# Recognizing a Helical Surface on a TetR-Family Regulator: A Two-Helix Minibinder

The target is a transcriptional regulator of the TetR family from *Sandaracinus amylolyticus*; the sequence below may be only one domain of it. Proteins of this family typically bind DNA through a helix-turn-helix motif.

Target sequence: MRSSRTDEVVDVAIALVEAEGEEGLGWNRVARALGVKPPSLYNHVESGADLRRRVAIRGWERWEDDARRAIARSRGPRAQLRALATSYRTFAHEHGALFAVLGSTRIAPDDPDFRPVAGRLLALFEAPLAELGVPAAKRVHAIRTVRSIVHGFVHLEAAGQLAMDASIDASFRYAIELLLDGLTSE

The binder is a 68-residue minibinder that meets the target with two helices.

Starting design: SNLTPEERKAVKKELRKIKKPLIAFLRELDKYIKAKAAKYGKEAAAAESELYDKLADLLEAIDNMIAQ

Backbone model:
């Protein structure tokens, strides 16, 4: 069985997104970069939507790698949650176009390629939340709260909508510490 | 757009009916262009190559509309 020409198509698509923005995720553009005719891509990827889906899944895996490294360098559950939040913001800064693809791409919860990735991403939060004493029944809500605050902050930052004369880094730290204080006061 | 969910589903169904024959046609057109270019040179197939590019753009547009 041939190992993945699909992975090569996805890798090229990601490189194009990084170099050219979201337009790099075009079917014909990816075919041109691979030196093939557009119908040939259908041998490996089912549609433009499938290509976008695969790129998004790979992008989440790339953030997973960054997040694991950040957690490994962090001591204690509070620092680990801070590291998760910071790694997300850093990923958005360093990979703006790929980050935009992640944010605009809906992937079905039961997607067989994404479900294991989503599970691993959730596990990154579960361990420090458990150590902080957040009950299992509340951990999904804690994860959604962290995601919402961090994503909202990063979105506004990228849009240039945090324009008041104050340190944006200080505001991010303020938001994360406020969130962590709320989690530990229970 | 302003289409109902049912209308959108129907439009996508019709677009899928066009997509498959278009893919098949592009594959055959590519074979024809390659054969003609090999026998008579690339300039001999220039018109067919231009048609191919336009139809490939159409295929991309159809695929994008189905994804919406």
């Amino acid at each position: 069985m041939r190992s993945s020409r699909t992975d090569e198509v996805v890798d090229v698509a990601i490189a194009l997104v990084e170099a050219e923005g979201e337009e790099g995720l075009g079917w014909n553009r990816v075919a041109r970069a691979l030196g093939v005719k557009p119908p040939s891509l259908y041998n490996h990827v089912e549609s433009g939507a499938d290509l976008r889906r695969r790129v998004a899944i790979r992008g989440w895996e790339r953030w997973e790698d960054d997040a694991r490294r950040a957690i490994a360098r962090s001591r204690g559950p509070r620092a680990q949650l801070r590291a998760l939040a910071t790694s997300y913001r850093t990923f958005a800064h360093e990979h703006g176009a790929l980050f935009a693809v992640l944010g605009s791409t809906r992937i079905a919860p039961d997607d067989p390629d994404f479900r294991p990735v989503a599970g691993r991403l959730l596990a990154l939060f579960e361990a420090p939340l458990a150590e902080l004493g957040v009950p299992a029944a509340k951990r999904v809500h804690a994860i959604r709260t962290v995601r919402s605050i961090v994503h909202g902050f990063v979105h506004l930052e990228a849009a240039g909508q945090l324009a008041m004369d104050a340190s944006i880094d200080a505001s991010f730290r303020y938001a994360i510490e406020l969130l962590l204080d709320g989690l530990t006061s229970e | 757009s302003n289409l109902t969910p049912e209308e959108r589903k129907a439009v996508k169904k019709e677009l899928r009916k066009i997509k498959k024959p278009l893919i098949a046609f592009l594959r055959e057109l590519d074979k024809y262009i390659k054969a003609k270019a090999a026998k008579y040179g690339k300039e001999a197939a220039a018109a067919e190559s231009e048609l191919y590019d336009k139809l490939a753009d159409l295929l991309e547009a159809i695929d994008n509309m189905i994804a919406q």

The site combines helical residues of the target (W27, N28, P39, Y42, N43, G48) with loop residues (K37, S47). It offers aromatic and proline surfaces, a lysine, and exposed polar and backbone groups. In the starting design, helix 1 of the binder places K19 and I23 against the target's Y42, L26 against P39, and D30 against K37, while R27 hydrogen-bonds to N43 and the backbone of P39. On helix 2, Y52 meets K37, L59 meets Y42, and A56, D57, E60 and D63 cover the stretch from W27 to N28 and the S47–G48 turn.

Structures and effects alike come from computation; nothing here was measured in the laboratory. Each trial is compared with the baseline, the best design so far.

## 1. A56R

The change is A56R, on helix 2. The small alanine hydrogen-bonds through its own backbone to the target's N28. Binding call for A56R: predicted to be weakened relative to the baseline, which stays as it was. The arginine cannot be placed reliably. A likely reason is size: a long, charged side chain replaces a methyl group where the binder's backbone comes close to the target.

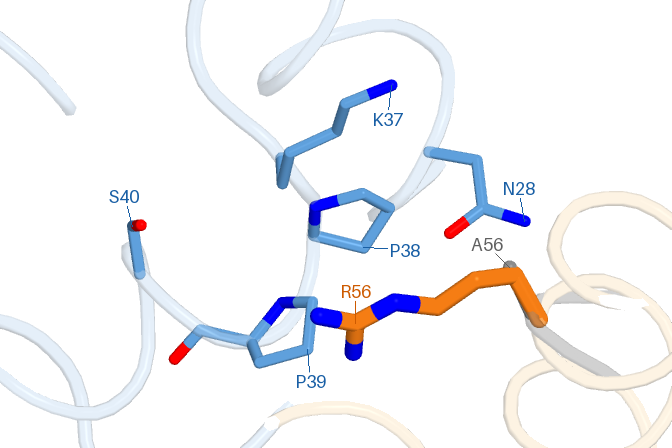
A56R laid onto the earlier design's pose, with the old side chain in gray, the new one in orange and target residues including N28, P38 and P39 in blue. These views use one predicted model apiece and draw its polar contacts as dashes; the text counts only contacts that most of the models share.

## 2. D30N

The change is D30N, on helix 1, where the aspartate lies against the target's K37. Our model estimates that D30N diminishes binding, and the baseline is kept. The asparagine has no dependable modelled position. The two side chains are close in size but not in charge, so the loss probably reflects a missing attraction between the acid and the lysine.

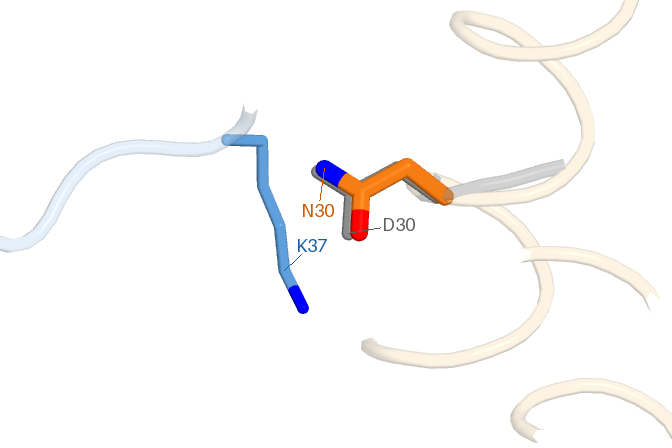
D30N laid onto the earlier design's pose, beside the target's K37.

## 3. P21A

The change is P21A, on helix 1. The proline has no steady contact with the target. Variant P21A, scored against the target: a predicted gain in affinity, so it becomes the new baseline. The alanine makes no steady contact either, but nearby K19 of the binder gains a hydrogen bond to the backbone of the target's E46. Alanine suits a helix far better than proline does, so the benefit may come through the shape or stability of helix 1.

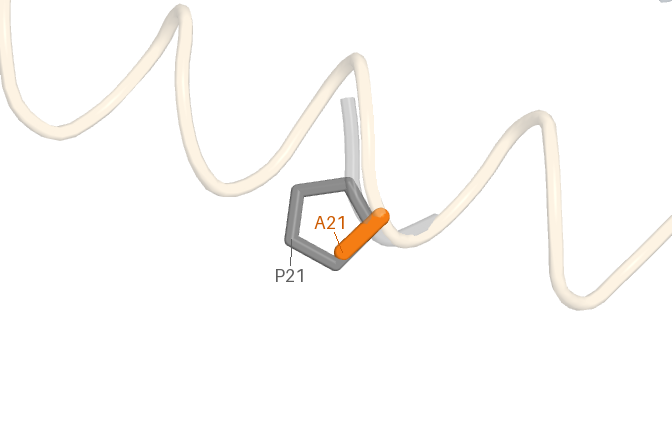
P21A in close-up, with no target residue near enough to be drawn.

## 4. Y52I/A56K/D63E

Three changes on helix 2 arrive together: Y52I, A56K and D63E. Y52 lies against the target's K37, A56 makes its backbone hydrogen bond to N28, and D63 touches S47 and hydrogen-bonds to the backbone of G48. Y52I/A56K/D63E on the target: probable impairment, and a large one. The baseline, with P21A, stands. None of the three new side chains can be positioned with confidence. Lysine at 56 again puts length and charge in place of a small residue, but the trial cannot divide the loss among the changes.

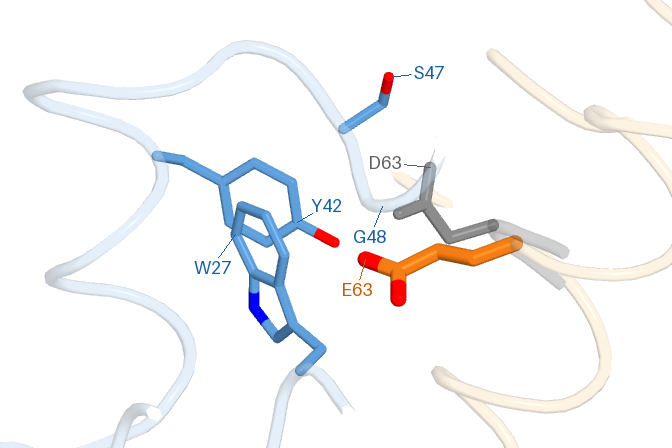
The D63E part of the triple change, laid onto the earlier design's pose near the target's W27, Y42, S47 and G48.

## 5. A56Q

The change is A56Q, at the alanine whose backbone bonds to the target's N28. In the A56Q variant, the binder's predicted hold on the target is much weaker, and the baseline is retained. The glutamine's placement is uncertain. It is uncharged, so charge alone cannot explain the losses at this position; the extra bulk of a longer side chain remains a plausible cause.

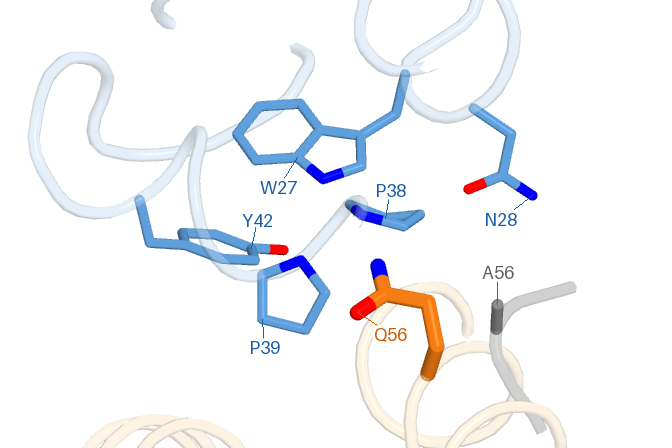
A56Q in close-up, with the target's W27, N28, P38, P39 and Y42.

## 6. R27H

The change is R27H, on helix 1. The arginine hydrogen-bonds to the target's N43 and to the backbone of P39. For binding to the target, R27H is predicted to be detrimental, and the baseline does not move. The histidine keeps no steady contact, and E60 of the binder also loses its bond to the backbone of N28. Histidine is shorter and carries less positive charge, which probably leaves it unable to replace the arginine's bonds.

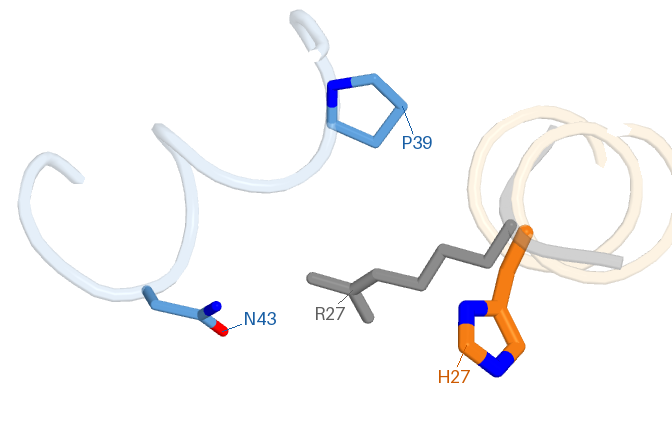
R27H in close-up, with the target's P39 and N43.

## 7. I23Y

The change is I23Y, on helix 1, where the isoleucine rests against the target's Y42. Binding call for I23Y: predicted to be far weaker than the baseline, which is kept. No reliable position emerges for the tyrosine. Its ring is larger than isoleucine's side chain and carries a polar hydroxyl, so it may not fit the space that the compact, greasy residue fills.

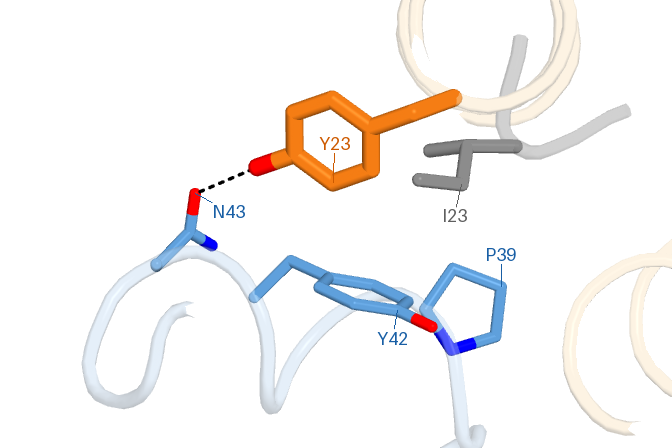
I23Y in close-up, with the target's P39, Y42 and N43.

## 8. L26A

The change is L26A, on helix 1, where the leucine covers the target's P39. Our model estimates that L26A diminishes binding severely, so the baseline holds. The alanine's contacts cannot be read with confidence. Cutting leucine back to a methyl group removes most of its nonpolar surface, which is probably what the proline needs.

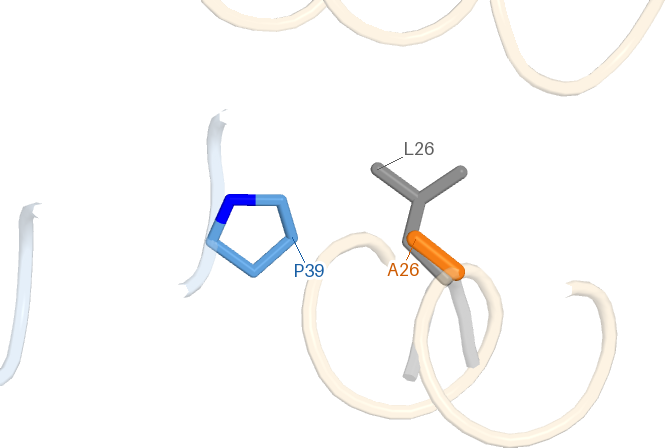
L26A laid onto the earlier design's pose, beside the target's P39.

## 9. L26Q/R27K/E60M

Three changes are made at once: L26Q and R27K on helix 1, and E60M on helix 2. L26 covers the target's P39, R27 bonds to N43 and the backbone of P39, and E60 lies along W27 and N28, bonding to the backbone there. Variant L26Q/R27K/E60M, scored against the target: a large predicted loss in affinity, with the baseline unchanged. All three new side chains lack a trustworthy placement. Glutamine is polar where leucine was greasy, and methionine cannot replace glutamate's hydrogen bonds, but the shares of the loss stay unknown.

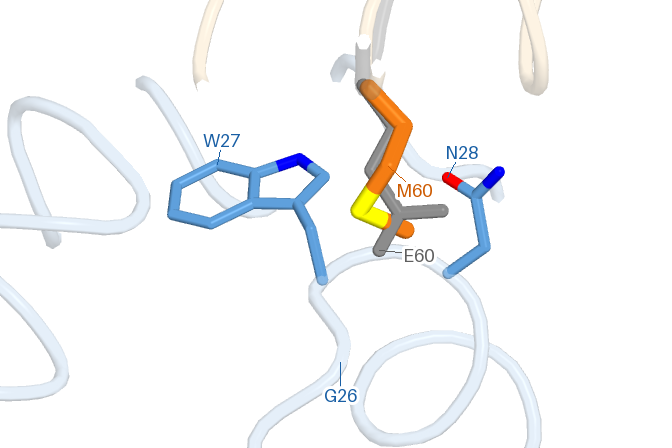
The E60M part of the triple change, laid onto the earlier design's pose near the target's G26, W27 and N28.

## 10. D63E

The change is D63E alone, on helix 2. The aspartate touches the target's S47 and hydrogen-bonds to the backbone of G48. D63E on the target: probable improvement, and a large one, so it joins P21A in the new baseline. The glutamate keeps both contacts, lies against W27 and Y42 as well, and adds a hydrogen bond to Y42. The gain comes despite losses elsewhere: K19 gives up its contacts with Y42 and E46, and D57 its bond to N28. Glutamate has the same charge on a longer side chain, so extra reach is the likely advantage. It follows that the loss in trial 4 came from Y52I, A56K or both.

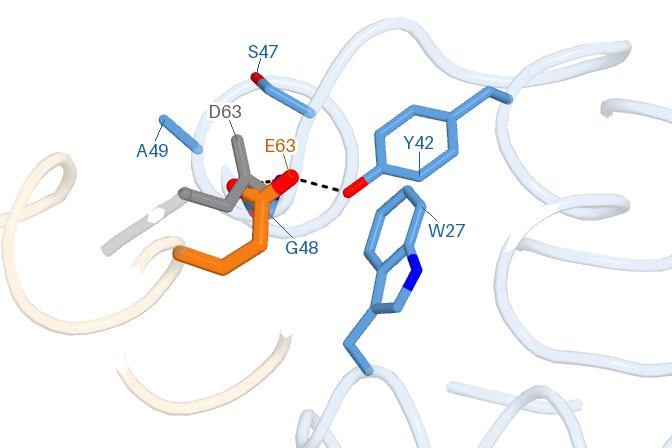
D63E in close-up, with the target's W27, Y42, S47, G48 and A49.

## 11. L59P/E60D/E63Y

Three changes fall close together on helix 2: L59P, E60D and E63Y. L59 rests against the target's Y42, E60 bonds to the backbone of W27 and N28, and E63 holds W27, Y42, S47 and G48. In the L59P/E60D/E63Y variant, the binder's predicted hold on the target is far weaker, and the baseline stays. None of the new residues can be placed dependably. Proline tends to disrupt a helix, which could disturb all three positions, though no single change can be blamed.

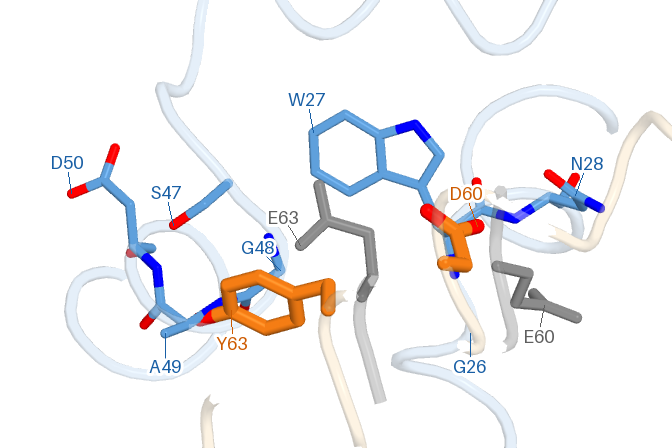
E60D and E63Y laid onto the earlier design's pose, with target residues including W27, N28, S47 and G48.

## 12. R27H/E63D/A67G

The changes are R27H on helix 1, with E63D and A67G on helix 2. R27 bonds to the target's N43 and the backbone of P39, E63 spans W27 to G48, and A67 only grazes A49. For binding to the target, R27H/E63D/A67G is predicted to be strongly detrimental, and the baseline remains. H27 has no steady contact. D63 keeps its bonds to Y42 and the G48 backbone but no longer lies against W27 or Y42, in keeping with its shorter side chain. G67 grazes A49 as before. K19 and D57 regain contacts, evidently without making up the difference.

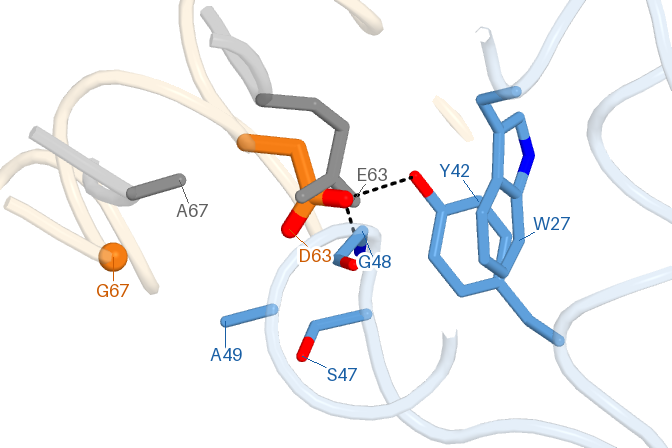
E63D and A67G in close-up, with the target's W27, Y42, S47, G48 and A49.

## 13. K19R/L29F/K42E

The changes are K19R and L29F on helix 1, and K42E on helix 2. K19 is only marginally in contact with the target's Y42, E46 and S47; L29 and K42 have no steady contact. Binding call for K19R/L29F/K42E: predicted to be improved relative to the baseline, so all three are carried forward. R19 now lies against Y42, while F29 and E42 still touch nothing steadily. Arginine keeps the positive charge and offers a larger, flatter end group to the aromatic ring, but the gain cannot be assigned to it alone.

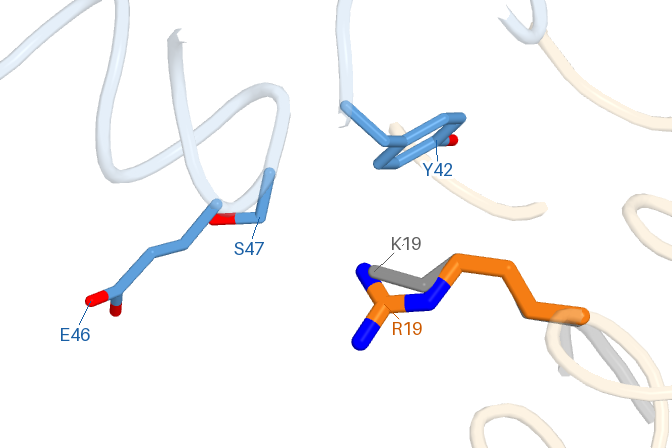
The K19R part of the triple change, with the target's Y42, E46 and S47.

## 14. R19P/A56M/E60M

The changes are R19P on helix 1, with A56M and E60M on helix 2. R19 lies against the target's Y42, A56 makes its backbone bond to N28, and E60 bonds to the backbone of W27 and N28. Our model estimates that R19P/A56M/E60M diminishes binding greatly, and the baseline is kept. No new side chain has a reliable position. Proline is a poor helix residue and methionine lacks glutamate's charge, but the effects cannot be separated.

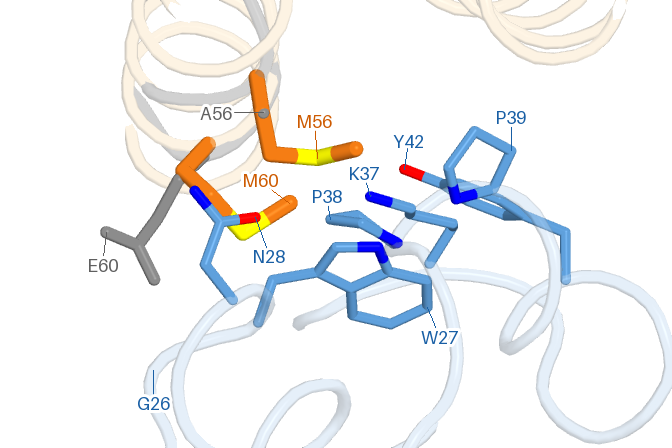
A56M and E60M laid onto the earlier design's pose, with target residues including W27, N28, P38 and P39.

## 15. E63W

The change is E63W, at the glutamate that touches the target's W27, Y42 and S47 and bonds to Y42 and the backbone of G48. Variant E63W, scored against the target: a large predicted loss in affinity, leaving the baseline in place. The tryptophan's position is unresolved. It is bulky and has no acid group, so it probably cannot reproduce the glutamate's hydrogen bonds.

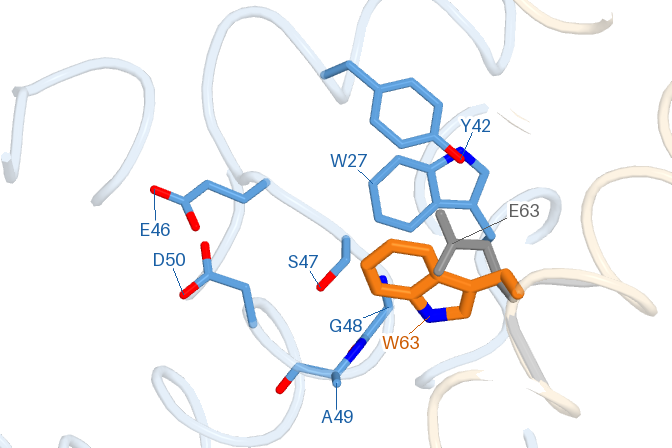
E63W laid onto the earlier design's pose, with target residues including W27, Y42, S47 and G48.

## 16. R19Y

The change is R19Y, on helix 1, where the arginine lies against the target's Y42. R19Y on the target: probable impairment, and a large one; the baseline stays. The tyrosine cannot be placed with confidence. An aromatic ring might seem a fair partner for Y42, but it lacks arginine's positive charge, which may matter here.

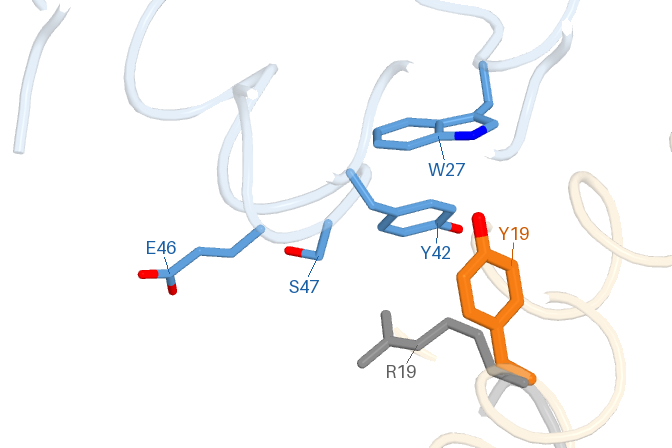
R19Y laid onto the earlier design's pose, with the target's W27, Y42, E46 and S47.

## 17. E63K

The change is E63K, at the same glutamate and its contacts from the target's W27 to G48. In the E63K variant, the binder's predicted hold on the target is much weaker, and the baseline is not replaced. The lysine has no dependable placement. It is long enough to reach out but reverses the charge, so reach without the acid appears insufficient.

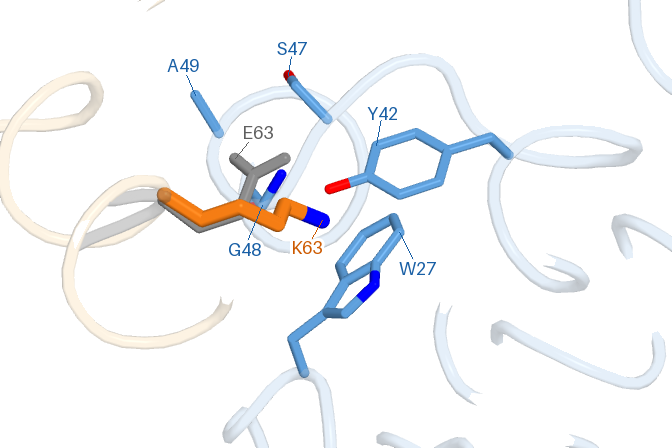
E63K laid onto the earlier design's pose, with the target's W27, Y42, S47, G48 and A49.

## The best design

The best design overall is the one from trial 13, carrying P21A, D63E, K19R, L29F and K42E. It is predicted to bind far better than the starting design.

Final design: SNLTPEERKAVKKELRKIRKALIAFLREFDKYIKAKAAKYGEEAAAAESELYDKLADLLEAIENMIAQ

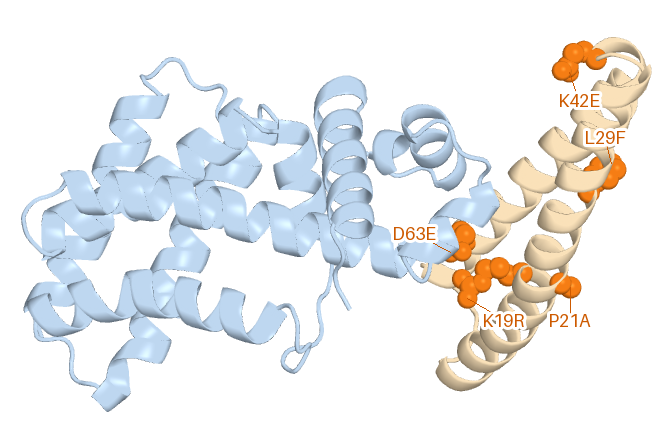
The whole final complex, with the target in pale blue, the binder in pale orange and the side chains that differ from the start as orange spheres.

## What this target wants from a binder

On helix 2, the predictions favor glutamate at 63, which combines an acid group with enough reach to engage the target's W27, Y42, S47 and G48. Aspartate is the lesser choice, and tryptophan and lysine are best avoided. Position 56 should stay small: arginine and glutamine each weaken predicted binding on their own. Glutamate at 60 and leucine at 59 look worth keeping for their contacts, as does tyrosine at 52, but these were changed only alongside other residues, so the evidence is weaker.

On helix 1, the predictions favor compact nonpolar side chains at 23 and 26, facing the target's Y42 and P39; tyrosine at 23 and alanine at 26 are both costly. Arginine suits 27, where histidine loses the bonds to N43 and P39. An acid suits 30, opposite K37. At 19 a basic residue is preferred to tyrosine, and arginine may improve on lysine, though that change came with two others.

Contact is not everything: replacing proline with alanine at 21 is predicted to help without touching the target. The broad lesson is to match the acids and arginine to their polar partners, keep greasy residues over Y42 and P39, and avoid bulk at 56 and proline within the helices.